The target was a phage-related protein from the Terrabacteria group.

Target sequence: MRWTVLLSDEVRTWYVGLSPSGKAATDRIIERLATYGYMLRMPHSKPLGDGLHELRFVAEDVSRRITYVLDREHQAVTLTTFRKQRLNERAEILRARRAQSAHEKARAADKHEAMKKGRKKP

Starting minibinder sequence: GKRLLYKFKDKSGDIIYLFKRDDGPKKDYPYLEFTESGEFTFHDPKSVREIFAGAKRVEIEQIP

Co-folded model of the target and the binder:
């Protein structure tokens, strides 16, 4: 079964600004994620702990990362993107964990809203 | 790359782009659906027929 990949606003904005070849490279790595889900491994994906993962690829001649999480509905949710540089990874992983936390809070709020619709209001 | 086949609007007002991909050797899923809300879905030809049927039920703007 194939996974759907949802681009966050940050990743979507970055993606639409890519050259045609940059878009093609990104399409290929997203296709791998859509095909393999949690089976996707190095060199294309690295787990970062606590359910956070990063896609790893080259686009527009730079080493690129896209961070993401997986959920039970065969959906991969991207969070942040960054150009890999010598000293930036720790800061970028921290930023991605903040985005992960925000996503998880929004998801919990959506579940709570669904429960209210089904049970509490007449 | 890929070429745009259709651009249409669904009932929620989201803009949906359907591309035909040509950048890869063997593709079981030669179509890419991309939405302005950020969703990527890769489709086989059967799935594309279903998308097209759904687009006929909503307002469609085909853009070059």

However plausible they seem, the structures and binding effects described here were computed, not measured.

The first step combined K27R and F42T and gave a far poorer predicted binder than the starting design, which remained the template, the best design so far and the base for the next mutation. The binder's Lys27, in a loop, had only grazed target Glu31, whereas Phe42, on its fourth strand, had rested against Ile30, Glu31 and Ala34 of a target helix. The variant could not be placed on the target with confidence. Threonine was probably too small and polar to cover that patch, although the two mutations were not separated.

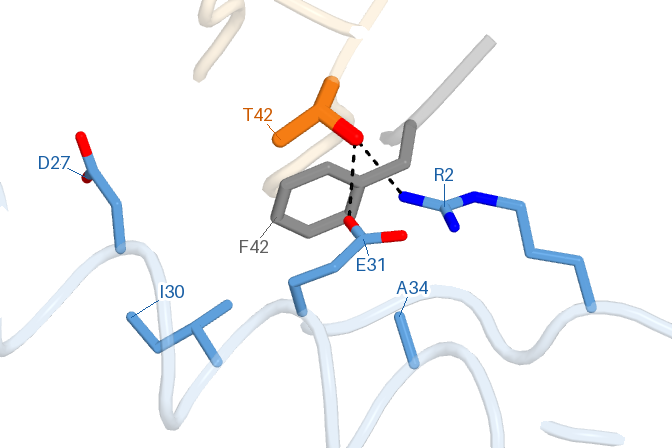
F42T beside target Ile30, Glu31 and Ala34, with the old side chain in gray, the new one in orange and target residues in blue. Dashes in these pictures mark polar contacts in a single prediction; only those that persist from model to model count as bonds in the text.

G38L made the design much less likely to bind, by the model. Gly38, also on the binder's fourth strand, had shared a backbone hydrogen bond with target Leu7, and with leucine no reliable complex emerged. The pairing of the strands may have depended on glycine's small size or its unusual backbone freedom.

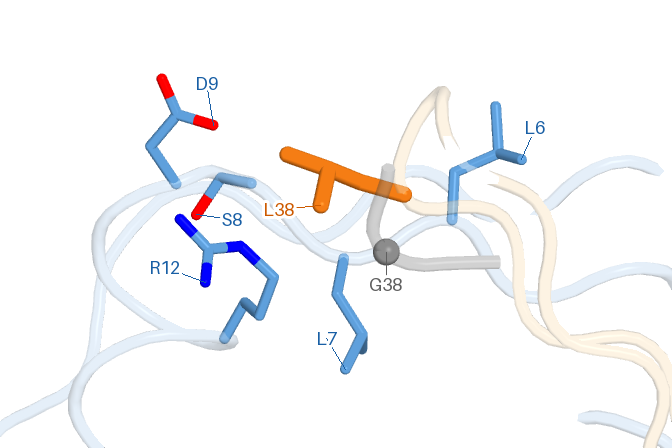
G38L with target Leu6, Leu7, Ser8, Asp9 and Arg12.

With K27H and F42W together, the binder was predicted to bind far worse. No dependable arrangement replaced the one in which its Lys27 had brushed target Glu31 and its Phe42 had covered the helix. Tryptophan kept the aromatic character but may have been too bulky, though a cost from the histidine could not be excluded.

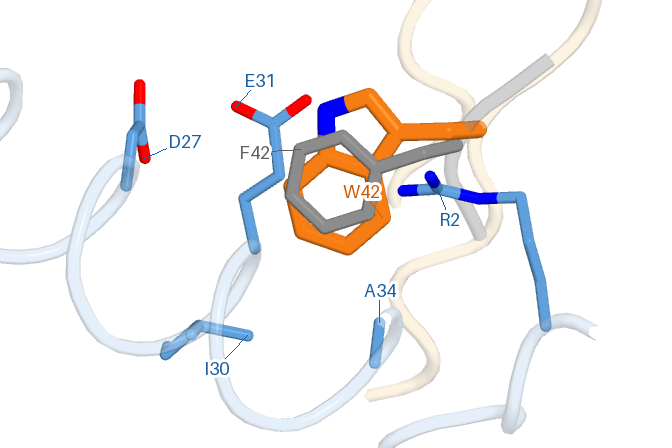
F42W near target Ile30, Glu31 and Ala34.

Step 4 paired F40M with F42T, for a large predicted loss. The binder's Phe40 had bonded backbone to backbone with target Val5 while its ring nestled among Val5, Leu7, Tyr15 and Ile30. Along with Phe42, it had formed a hydrophobic face spanning the target's strand and helices. Removing both rings presumably broke up that face, and the binder's position became uncertain.

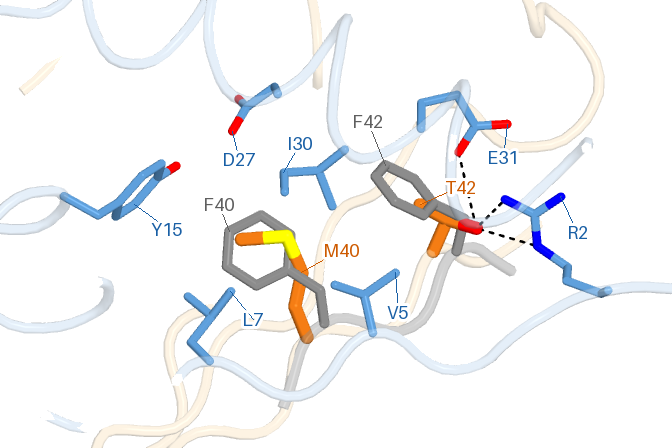
F40M and F42T with target Val5, Leu7, Tyr15, Ile30 and Glu31.

E39R gave a better predicted binder and became the template. Glu39, on the binder's fourth strand, had lain against target Thr4, and arginine kept that contact while also reaching Leu6. The benefit plausibly came from length, since arginine has a stretch of nonpolar carbons that can lie across a neighbouring strand while its charged tip stays in water.

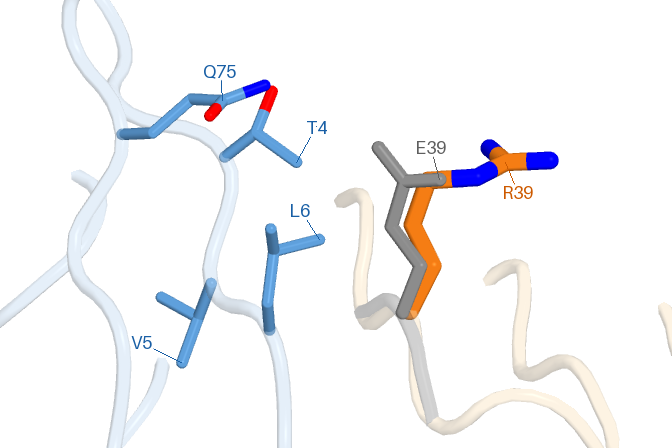
E39R alongside target Thr4, Val5, Leu6 and Gln75.

Next came R21V, a predicted loss. From the binder's second strand, Arg21 had formed a salt bridge with target Glu31. Valine, short and uncharged, made no lasting contact with the target, which suggested that the charge pair had been useful.

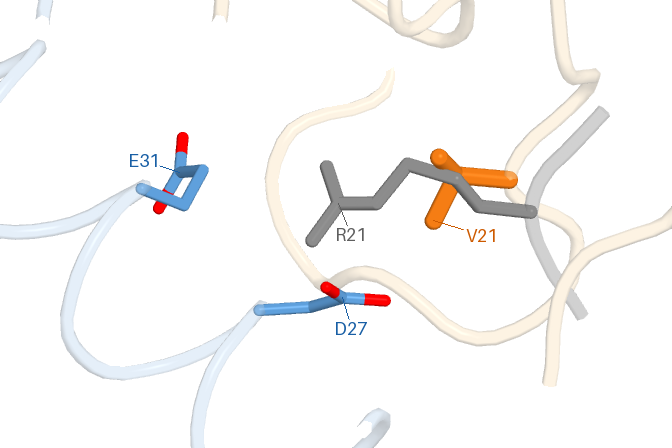
R21V with target Asp27 and Glu31.

Step 7 introduced Y29W and F40Y, and the variant was predicted to bind worse than the template. The binder's loop residue Tyr29 had leaned on target Arg2, and tryptophan extended this to Glu31, Ala34 and Thr35. At binder position 40, tyrosine preserved the backbone bond and existing packing, added packing against target Val5 and Asp27, and hydrogen-bonded to Asp27. These richer contacts did not explain the loss, although burying a hydroxyl can cost more than a new hydrogen bond repays.

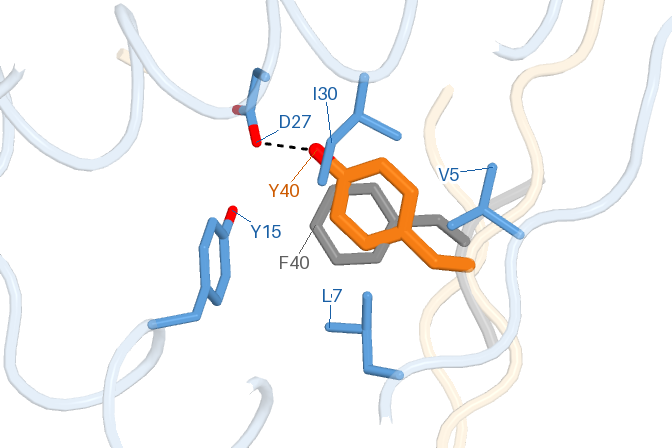
F40Y among target Val5, Leu7, Tyr15, Asp27 and Ile30.

F40Y alone produced a far poorer predicted binder. Where the binder's Phe40 had fitted against target Leu7, Tyr15 and Ile30, the tyrosine variant found no convincing placement. This pointed to the hydroxyl as the liability in step 7 and hinted that Trp29 had softened the damage.

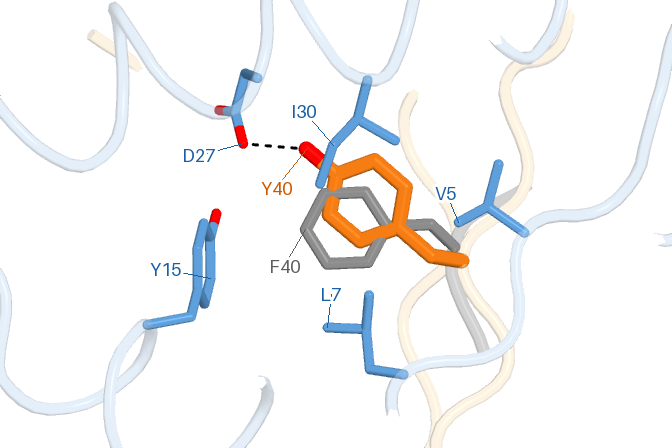
F40Y as a single mutation, with target Val5, Leu7, Tyr15, Asp27 and Ile30.

G38E brought a large predicted loss. The template had a backbone bond from its Gly38 to target Leu7, but the variant yielded no trustworthy complex. Since nonpolar leucine and charged glutamate fared alike, the likely problem was giving up glycine at all.

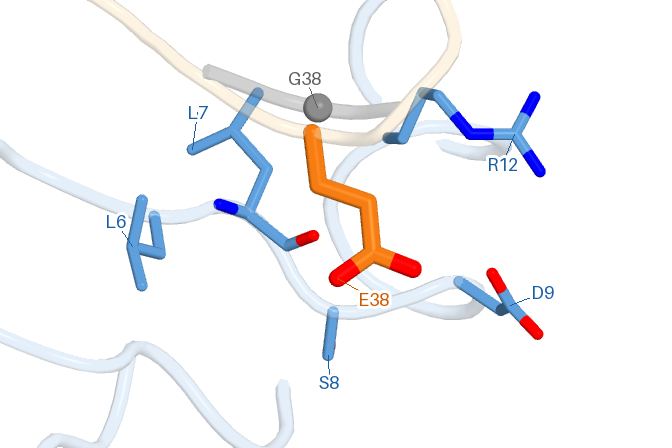
G38E near target Leu7, Ser8, Asp9 and Arg12.

In step 10, Y29R and R39V left the design much less likely to bind, by the model. The binder's Tyr29 had touched target Arg2, and its Arg39 had spanned Thr4 and Leu6, but the new contacts could not be assigned. Arg29 may have been repelled by target Arg2, or valine may have lacked the reach, and this step could not tell which mattered.

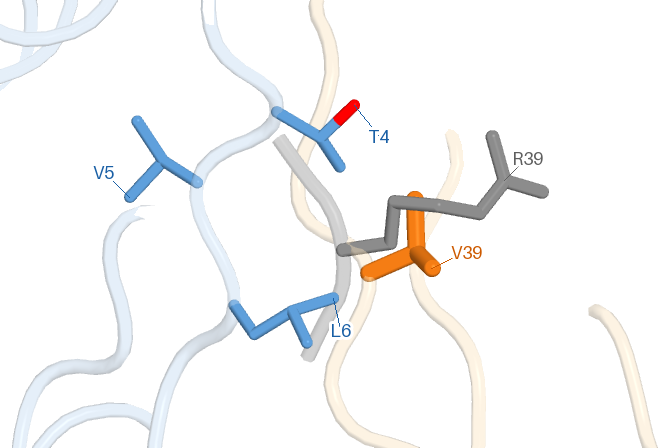
R39V alongside target Thr4, Val5 and Leu6.

The F42M variant was predicted to bind far worse, and the model could not settle on a bound position. This step isolated binder position 42. Methionine is hydrophobic but flexible, so the patch of target Ile30, Glu31 and Ala34 seemed to need the flat shape of phenylalanine as well as its nonpolar character.

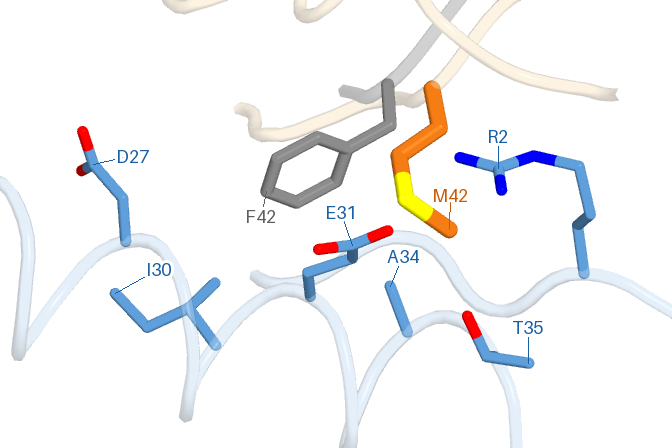
F42M with target Ile30, Glu31, Ala34 and Thr35.

F42R also caused a large predicted loss. Arginine might in principle have paired with target Glu31, but no credible complex formed. A charged group was probably a poor substitute for a ring lying over target Ile30 and Ala34.

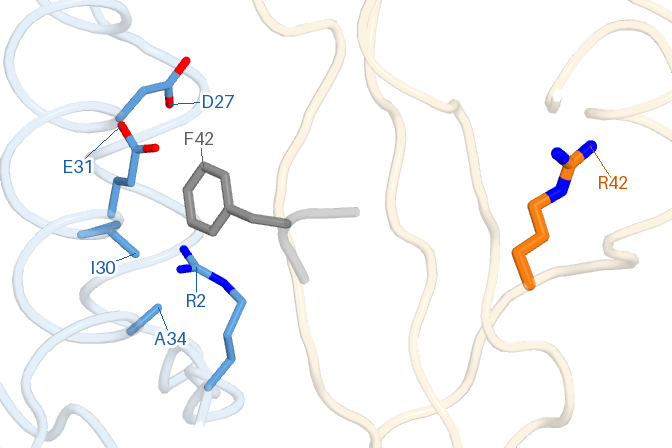
F42R laid onto the earlier design's pose, near target Ile30, Glu31 and Ala34.

Y29E left predicted binding essentially unchanged, and the template kept Tyr29. Glutamate exchanged packing against target Arg2 for a salt bridge with it, while the binder's Pro25 settled against target Glu31 and its Phe40 against Val5. The two ways of engaging Arg2 appeared roughly equivalent.

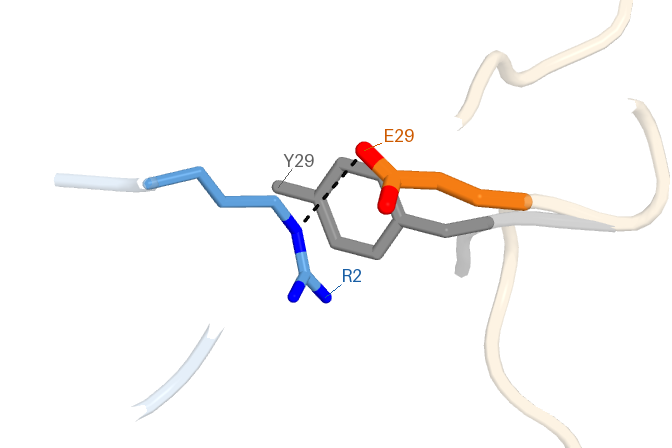
Y29E beside target Arg2.

Step 14 combined P25L and F34I, giving a far better predicted binder that became the template. The binder's Pro25, in a loop, had only skimmed target Glu31, whereas leucine packed against Arg28. On the binder's third strand, Phe34 had contacted target Arg12, Tyr15 and Val16, but isoleucine merely grazed Tyr15. Binder Arg39 also lost its contact with target Leu6. Replacing rigid proline may have let the loop fit the helix better, but the contacts did not readily explain so large a gain, and neither mutation was tried alone.

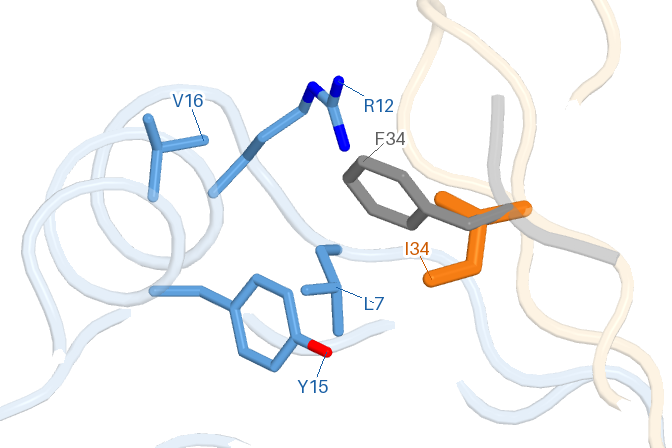
F34I with target Leu7, Arg12, Tyr15 and Val16.

K26D and G54R together yielded a predicted gain, and both were carried forward. The binder's loop residue Lys26 had made no persistent contact, while aspartate formed a salt bridge with target Arg2 and a backbone hydrogen bond to Glu31. Neighbouring Leu25 gained its own backbone bond to target Glu31 and packed against Glu31 and Arg32. Position 54, in the binder's helix, had no stable target contact before or after. The charge reversal was therefore the likelier contributor, although no variant isolated it.

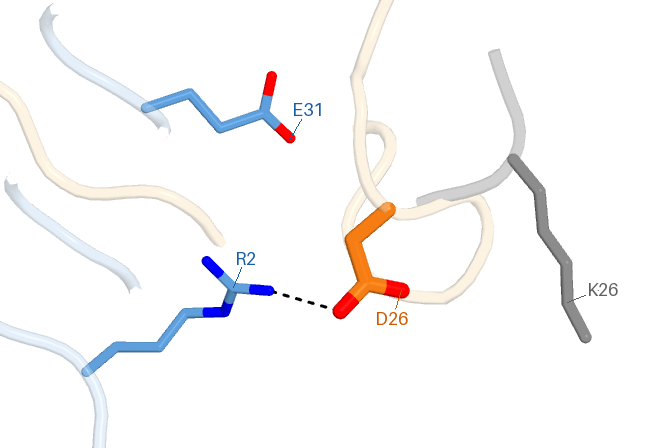
K26D with target Arg2 and Glu31, the old binder laid onto the new pose.

V58G made the design more likely to bind, by the model, and was kept. Neither valine nor glycine at this binder loop position held a contact with the target, so the contacts offered no explanation.

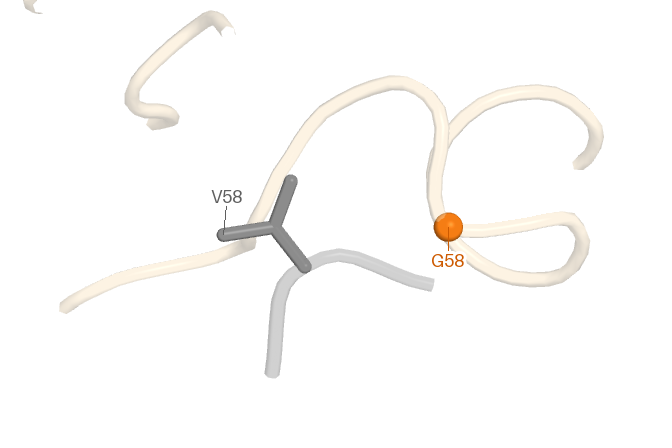
V58G, the old binder laid onto the new pose, with no target residue near enough to be drawn.

That variant was the best overall. It carried P25L, K26D, F34I, E39R, G54R and V58G, had a confidently modelled interface, and was predicted to bind far better than the starting design.

Final sequence: GKRLLYKFKDKSGDIIYLFKRDDGLDKDYPYLEITESGRFTFHDPKSVREIFARAKRGEIEQIP

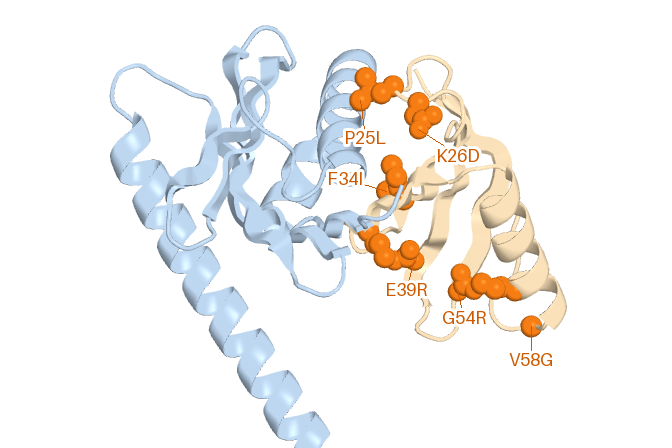
The whole final complex, with the target in pale blue, the binder in pale orange and side chains that differ from the start as orange spheres.

Against this target, the predictions favored a binder strand paired through the backbones of Gly38 and Phe40 with target Leu7 and Val5. Between those binder positions, a long arginine at 39 suited target Thr4 and Leu6. Phenylalanine was preferred both at 40, against target Leu7, Tyr15 and Ile30, and at 42, against Ile30, Glu31 and Ala34.

Around that core, the favored design matched the charges of the target helix, setting binder Lys2 against Asp27, Arg21 against Glu31 and Asp23 against Arg28, although only Arg21 was tested. Its Leu25 and Asp26 made backbone hydrogen bonds to target Glu31, with the leucine also packing against Glu31 and Arg32. The salt bridge from Asp26 to target Arg2 did not persist in the final model. Binder Leu32 and Ile34 added packing against target Asp27 and Tyr15, respectively, and binder position 29 accepted either tyrosine or glutamate. The predictions argued against adding a side chain at 38, giving up the salt bridge at 21, or replacing either core phenylalanine, even with another aromatic residue.